The target was the Type VI secretion system tube protein Hcp from Fibrobacterota, possibly one domain of it. Proteins of the Hcp family form rings that stack into the tube of a bacterial secretion machine. Everything here, structures and effects alike, was computed by prediction models rather than measured, so real binding may differ.

Target sequence: MAFDAYFKLDGVEGQAEDSKHEKWIQLLSYNHSIANETTGMHSSGGAHMGGRVQHNDIVLAKQIDGTSPMLMLACCQGKSHPTATIELVRAGASGNDAIPYQKIELTDVVIKSVSPVGADGSAFPTETVALTYATIKWTVTKTGKDGKPAGEIVSGWDLKKNTKL

The site was mostly strand. Target residues 28 to 35 formed an exposed strand with a greasy start (L28) and a more polar middle (N31, H32, S33). Beside it lay F3, A5 and L88, then a patch around V59 and V117. E37 and D120 added negative charge near the edges.

The starting binder was a 79-residue minibinder.

Starting sequence: GRRRRRIINHFFFLGKLYELEFDLDKITLSEVKKKLAEVGLDESSAEFVSVKADDDDDPDRVSQVTIKKDGVYLTINLR

The predicted pose of the binder on its target:
């Protein structure tokens, strides 16, 4: 199954022209990863306890475009953006019927790095962008028998409070 | 101790969604390459452009791998 991925960062207007993602930033890749450390028996013989969850930076790849100097400046300033969203839609879905398959919603987003990578003679230059966040919410849209949406599954985490949303 | 550490990578790359889980106590570059190959991201189809070690005490344990395909970079986290 093929998807298109879009990224919206509060205060930064991209160049996407999709009717549902106008002025978003189209992504070529992203990685979101989490890890949990589970500690075993302690020397006191106490019960097994789960560790604090680790949330790695989200790393995006996108074409270098008009947002690049904006993201570089935001990184230099250490700016905290109130919100950001990554949405996946099925490739080839029409604008009015392009319901997100998956959504990642972030708060207190900081651009940690911007790294241009397009000097090897490839067709177009790209850059990678790493970001951090204070909260994350995951939404997956279930598909019914008729191919239409049949509900959502939602979960979220607050990194500062170390608790679910 | 008897720690069990797992990391899940959810990634989008060139129009496709992937999910890879790694056991951080057993992870090596060879295991990373094996798991990527199982989803079609082997060395014949994607270039491994960088590998970072986890720390000085265990240089064989990788903390990050970056691959490239069709001019697009993907970072995979292993710590």
């Amino acid at each position: 199954m093929a998807f298109d991925a879009y990224f919206k960062l509060d205060g930064v207007e991209g160049q996407a022209e999709d009717s549902k993602h106008e002025k978003w930033i189209q992504l070529l890749s992203y990685n979101h990863s989490i890890a949990n450390e589970t500690t075993g028996m302690h020397s006191s013989g106490g019960a097994h306890m789960g560790g604090r969850v680790q949330h790695n930076d989200i790393v995006l790849a996108k074409q270098i475009d008009g947002t690049s100097p904006m993201l570089m400046l935001a990184c230099c300033q250490g700016k905290s953006h109130p919100t950001a969203t990554i949405e996946l839609v099925r490739a080839g879905a029409s604008g009015n019927d392009a319901i997100p398959y998956q959504k990642i919603e972030l708060t207190d987003v900081v651009i940690k790095s911007v790294s241009p990578v397009g000097a090897d003679g490839s067709a177009f230059p790209t850059e990678t962008v790493a970001l951090t966040y204070a909260t994350i919410k995951w939404t997956v849209t279930k598909t019914g028998k008729d191919g239409k949406p049949a509900g959502e599954i939602v979960s979220g985490w607050d990194l500062k409070k170390n608790t679910k949303l | 101790g008897r720690r069990r550490r797992r990391i899940i990578n959810h990634f989008f790359f060139l129009g496709k969604l992937y999910e890879l889980e790694f056991d951080l106590d057993k992870i090596t570059l060879s295991e990373v390459k094996k798991k990527l190959a199982e989803v079609g991201l082997d060395e014949s189809s994607a270039e491994f452009v960088s590998v970072k070690a986890d720390d000085d005490d265990d240089p064989d344990r990788v903390s990050q791998v970056t691959i490239k395909k069709d001019g697009v970079y993907l970072t995979i986290n292993l710590r």

Its first strand, residues 6 to 13, ran along target residues 28 to 36 with backbone hydrogen bonds, and F12 sat among F3, A5 and L28. Its last strand, residues 72 to 77, covered V59 and V117. Arginines filled the loop before the first strand. Each step below was compared with the current lead, the best design so far.

## Step 1: N77V

This swap fell near the end of the binder's last strand, where N77 packed against the target's N56. The interaction made by the N77V variant was predicted to gain strength over the current lead, so it was carried forward. V77 still packed on N56, and its backbone now hydrogen-bonded to N31 and S33. Valine generally favors strands more than asparagine does, which may have helped the pairing.

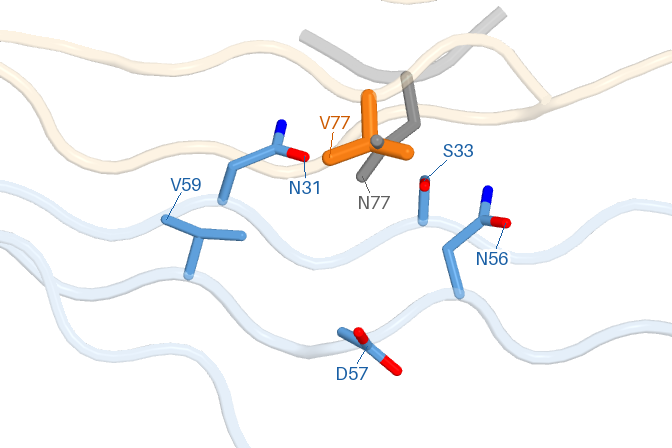
Close-up of N77V, with the old side chain in gray, the new one in orange and target residues N31, S33, N56, D57 and V59 in blue. Only one of the repeated predictions is pictured each time, with dashes for its possible hydrogen bonds; a bond that most other predictions lack is treated as absent in the text.

## Step 2: Y73F/I76H

Two swaps came together in the last strand. Y73 packed on the target's V117 and G118 while its backbone hydrogen-bonded to S29; I76 only grazed N31. Basically, Y73F/I76H was predicted to push binding downward, and the current lead stayed. F73 kept the backbone bond and V117 but lost G118, and H76 touched N31 no more than before. The polar histidine may have suited this strand less than isoleucine, but the pair was never separated.

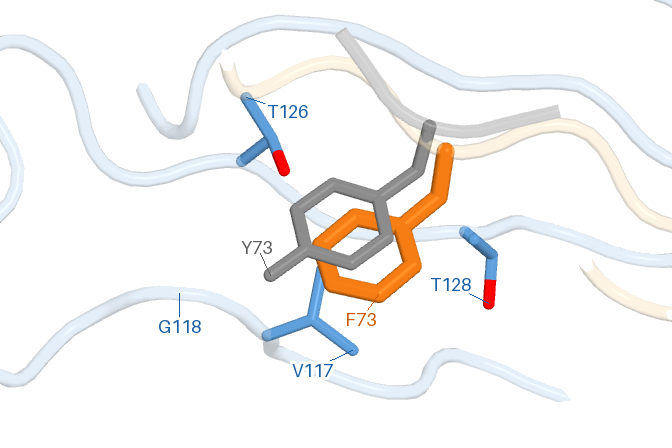
Close-up of Y73F, with target residues V117, G118, T126 and T128.

## Step 3: G15V

G15 sat in the loop after the first strand, its backbone hydrogen-bonded to the backbone of the target's F3. One would expect the G15V variant, by this prediction, to bind the target more weakly than the current lead, which was kept. V15 held that bond and even added packing on A2, while binder R6 lost its backbone bond to N36. A likely reason is that valine's bulk and stiffness fit poorly in a loop that glycine could follow freely.

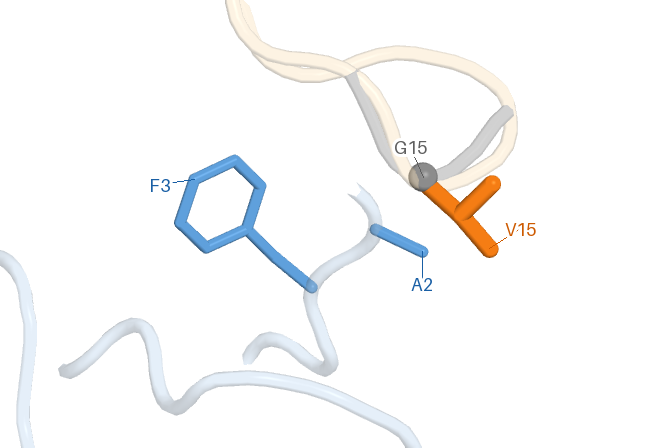
Close-up of G15V, with target residues A2 and F3.

## Step 4: F13M

F13 closed the first strand and only brushed the target's L28 and S29. Our model estimated that F13M did not change binding, and the current lead stayed. M13 brushed the same two residues, and binder R5 picked up a salt bridge with E37. One greasy side chain had replaced another at a spot with little contact, which probably explains the small effect.

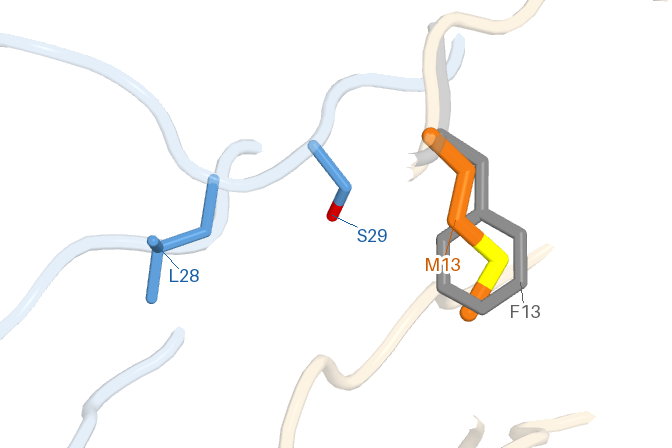
Close-up of F13M, with target residues L28 and S29.

## Step 5: I76L

This swap returned to position 76, where isoleucine grazed the target's N31. The predicted effect of I76L on binding was positive, and the design became the current lead. L76 touched N31 just as lightly, and the one new contact was a backbone hydrogen bond from binder R79 to Q54. The contacts explain little of the gain.

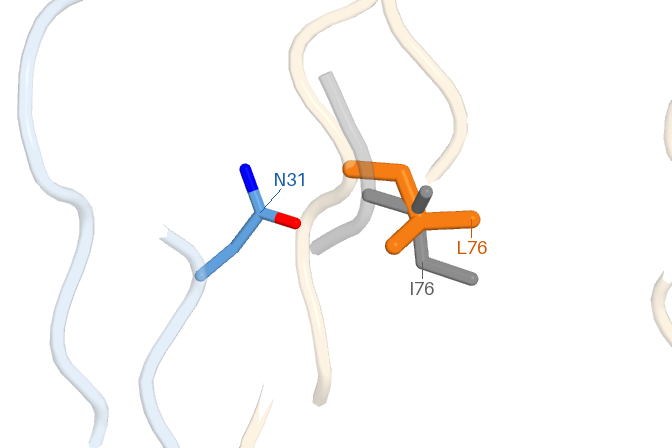
Close-up of I76L, with target residue N31.

## Step 6: R3S

R3, in the loop before the first strand, packed on the target's E37 and formed a salt bridge with it. The interaction made by the R3S variant was predicted to keep the strength of the current lead, which was retained. S3 gave up the charge pairing but hydrogen-bonded to E37 and still packed on it. That remaining polar contact may have covered the loss.

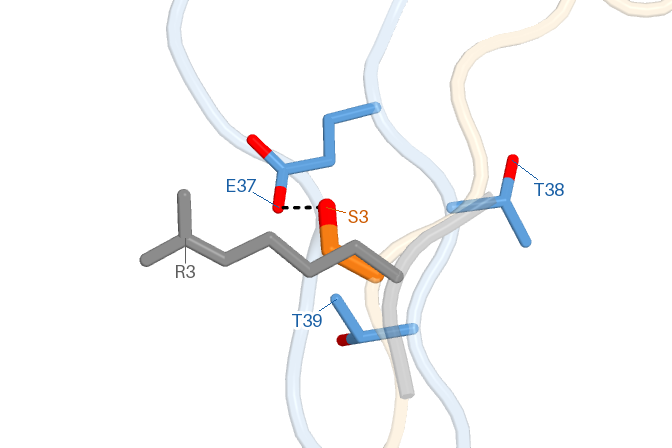
Close-up of R3S, with target residues E37, T38 and T39.

## Step 7: Y73P

Y73 again packed on the target's V117, with its backbone hydrogen-bonded to S29. Basically, Y73P was predicted to push binding nowhere, and the current lead stayed. P73 kept both contacts and added packing on A61 and T128, so greasy contact was preserved. The result still deserves caution, because proline usually disturbs strands.

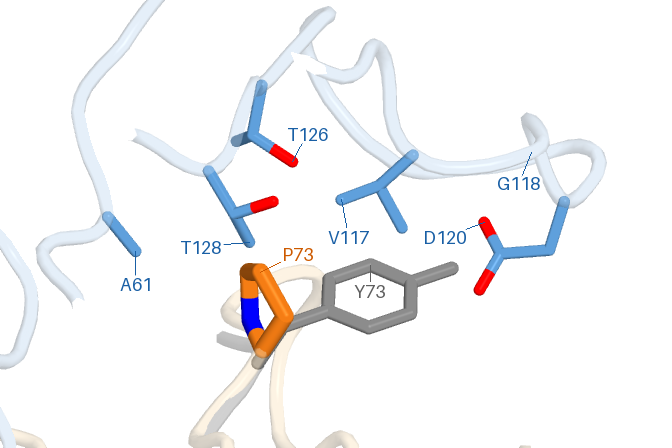
Close-up of Y73P, with target residues A61, V117, G118, D120, T126 and T128.

## Step 8: D54L/T75V

D54 sat in a binder loop with no steady target contact, while T75, in the last strand, packed on the target's V59. One would expect the D54L/T75V variant, on this prediction, to bind the target more tightly than the current lead, and it took over that role. L54 still touched nothing steadily, and V75 stayed on V59. Elsewhere, binder L17 reached Y101, L24 reached A35, and the side chain of Y73 hydrogen-bonded to the backbone of G118. Valine is greasier than threonine and so perhaps a better match for V59, but the two swaps were not tested apart.

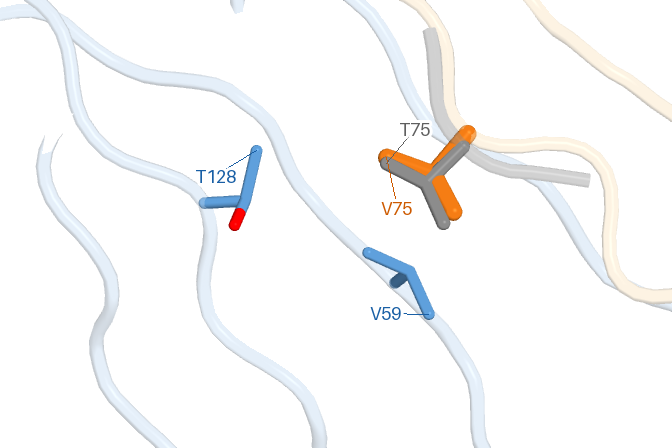
Close-up of T75V, with target residues V59 and T128.

## Step 9: R3N

In the new lead, R3 no longer bridged to E37 and merely grazed the target's T39. Our model estimated that R3N did not change binding, so the lead stayed as it was. N3 lightly touched T38 and T39. With so little contact on either side of the swap, a small effect is unsurprising.

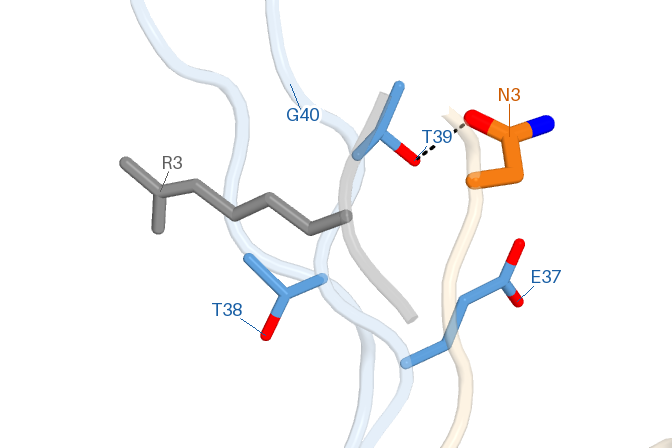
Close-up of R3N, the old binder laid onto the new pose, with target residues E37, T38, T39 and G40.

## Step 10: R4Y

R4, next along the same loop, had no steady contact with the target in the current lead. The predicted effect of R4Y on binding was neutral, and the swap was not carried forward. Y4 formed a backbone-to-backbone hydrogen bond with T38. One extra bond at the end of the strand pairing, where the chain is probably mobile, may count for little.

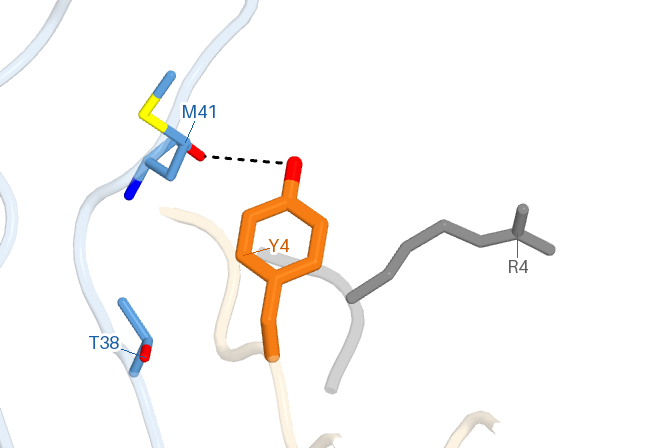
Close-up of R4Y, with target residues T38 and M41.

## Step 11: F12Y

F12 lay at the heart of the first strand, packed on the target's F3, A5, L28, S29, Y30 and L88, with its backbone paired to Y30. The interaction made by the F12Y variant was predicted to keep the strength of the current lead, which remained in place. Y12 preserved all of that, and its side chain added a hydrogen bond to the backbone of F3. The cost of burying a polar hydroxyl may have cancelled the new bond.

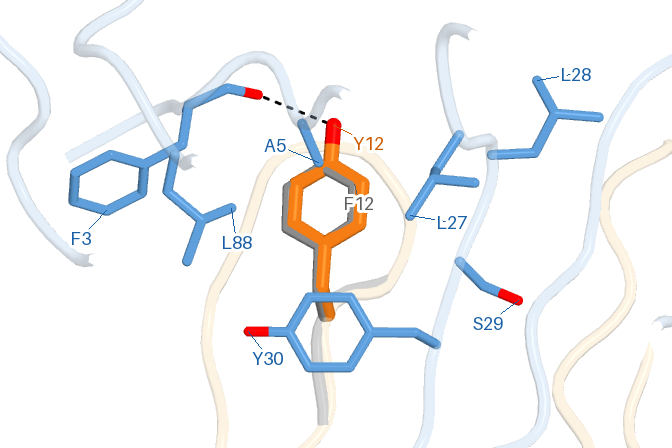
Close-up of F12Y, with target residues F3, A5, L27, L28, S29, Y30 and L88.

## Step 12: Y73R/L74A

Y73 packed on the target's V117 and G118 and hydrogen-bonded to the backbone of G118 through its side chain; neighboring L74 packed on S29. Basically, Y73R/L74A was predicted to push binding sharply downward, and the current lead stayed. R73 kept V117 and the backbone bond to S29 but lost G118, while A74 only skimmed S29. Putting a charge beside V117 and trimming a greasy side chain could both have hurt, and their shares cannot be told apart.

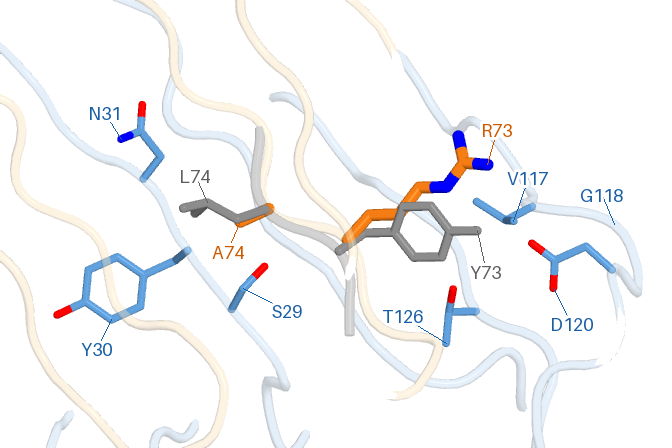
Close-up of Y73R/L74A, with target residues S29, Y30, N31, V117, G118, D120 and T126.

## Step 13: L17A

L17, in the binder's second strand, packed on the target's F3, L88 and Y101. One would expect the L17A variant, going by the prediction, to bind the target just as tightly as the current lead, which was kept. A17 held only F3, though F12 now also packed on D4. The lost contacts evidently mattered little to the model, and the remaining ones do not show why.

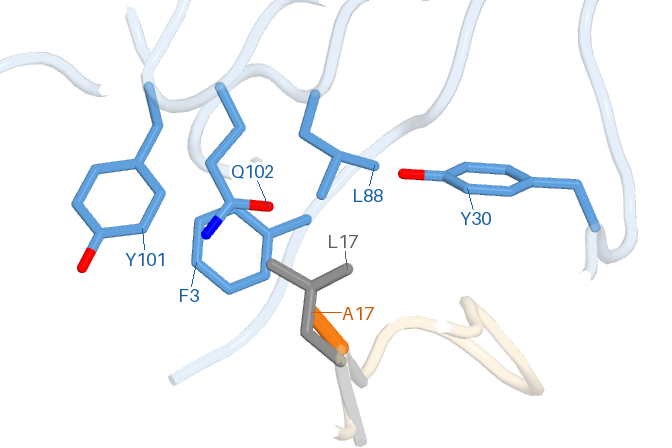
Close-up of L17A, with target residues F3, Y30, L88, Y101 and Q102.

## Step 14: V72W

V72 opened the last strand, packed on the target's L28. Our model estimated that V72W diminished binding, so the current lead held. W72 still packed on L28 and added F124, and Y73 reached T126. More contact did not mean a better design here; the much larger side chain may have strained the fit around it.

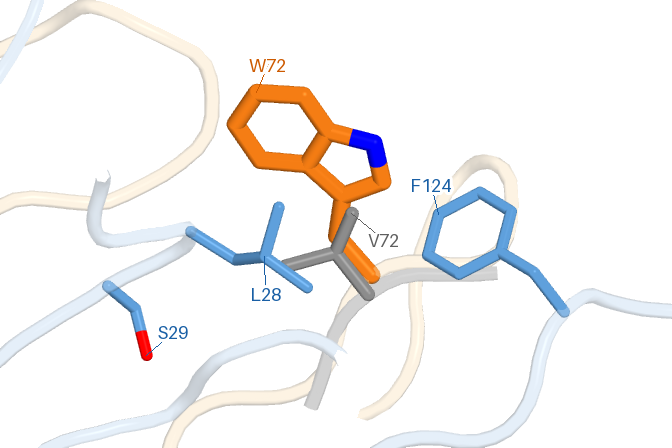
Close-up of V72W, with target residues L28, S29 and F124.

## Step 15: K16L

K16, at the start of the second strand, barely met the target's M1. The predicted effect of K16L on binding was neutral, and the current lead stayed. L16 grazed M1 and A2. The position seems too peripheral for the change from charged to greasy to matter much.

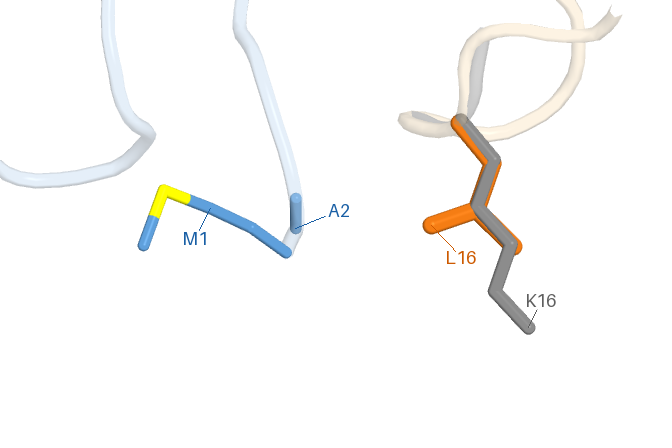
Close-up of K16L, with target residues M1 and A2.

## Step 16: F12R/L76F

This pair put arginine in place of F12, with its broad packing around F3, L28 and L88, and phenylalanine in place of L76, which grazed N31. The interaction made by the F12R/L76F variant was predicted to lose a great deal of strength against the current lead, which stayed. The model could not place the complex reliably, so no new contacts can be described. A charged side chain in a greasy pocket is the likelier culprit, but L76F was not tested alone.

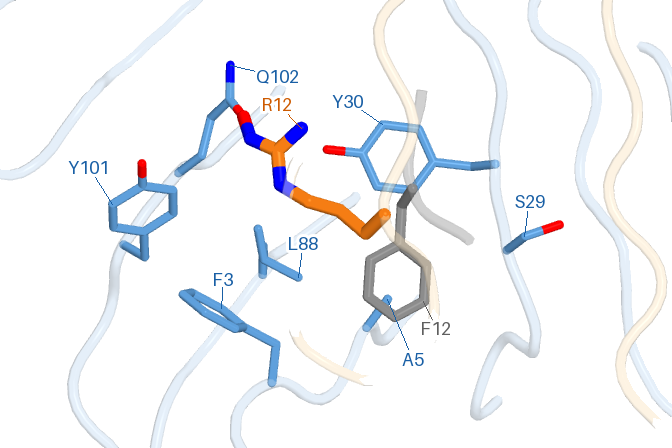
Close-up of F12R, with target residues F3, A5, S29, Y30, L88, Y101 and Q102.

## Step 17: R2H

R2, near the start of the chain, lightly touched the target's G40. Basically, R2H was predicted to push binding nowhere, and the current lead was unchanged. H2 made no steady contact. So slight a touch probably had little to lose.

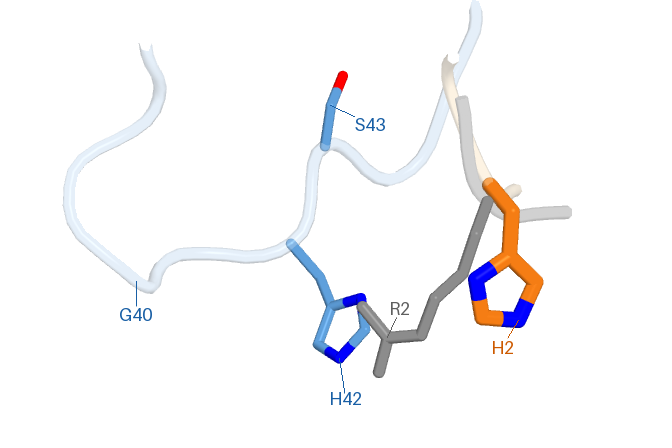
Close-up of R2H, with target residues G40, H42 and S43.

## Step 18: F11E

F11, in the first strand, packed on the target's N31. One would expect the F11E variant, as modelled, to bind the target more weakly than the current lead, which was kept. E11 still packed on N31, but binder R5 lost its packing on E37 and L74 its packing on S29. Replacing a large aromatic with a charged side chain may have cost greasy support in this strand.

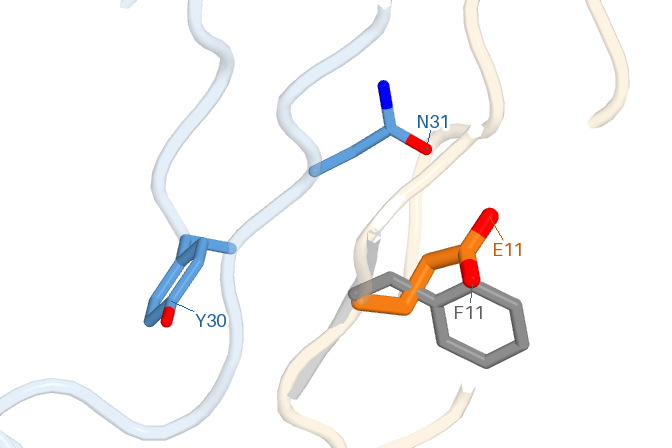
Close-up of F11E, with target residues Y30 and N31.

## What this target wants from a binder

The best design overall was the lead set at step 8, which carried N77V, I76L, D54L and T75V. It was predicted to bind far better than the starting design.

Final sequence: GRRRRRIINHFFFLGKLYELEFDLDKITLSEVKKKLAEVGLDESSAEFVSVKALDDDDPDRVSQVTIKKDGVYLVLVLR

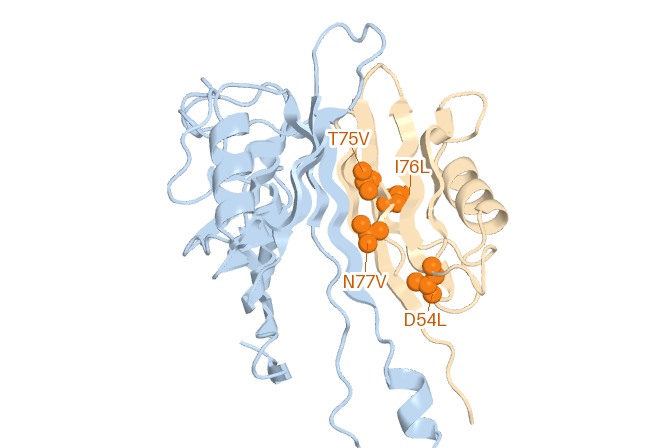
The whole final complex, target in pale blue and binder in pale orange, with the side chains that differ from the start shown as orange spheres.

The predictions favor a binder strand laid along target residues 28 to 36, with an aromatic side chain at binder position 12 to fill the pocket around F3, L28 and L88. Phenylalanine and tyrosine served equally there; arginine, tested alongside another swap, went with a predicted collapse. Position 11 also favored phenylalanine over glutamate.

In the last strand, valine was favored over asparagine at 77 and leucine over isoleucine at 76. Valine at 75 looks promising against V59, though it arrived together with D54L. Position 72 favored valine over bulky tryptophan. Position 73 tolerated proline, while its phenylalanine and arginine versions fell only in pairs, so a charge there is best treated as a risk rather than a proven fault. Glycine was favored over valine at 15.

Loop positions 2, 3 and 4 accepted every swap tried, as did 13, 16 and 17, which may leave them free for other needs. The main things to avoid, on these predictions, are charge in the greasy center, bulk where the fit is already close, and the assumption that a design with more contacts will be predicted to bind better.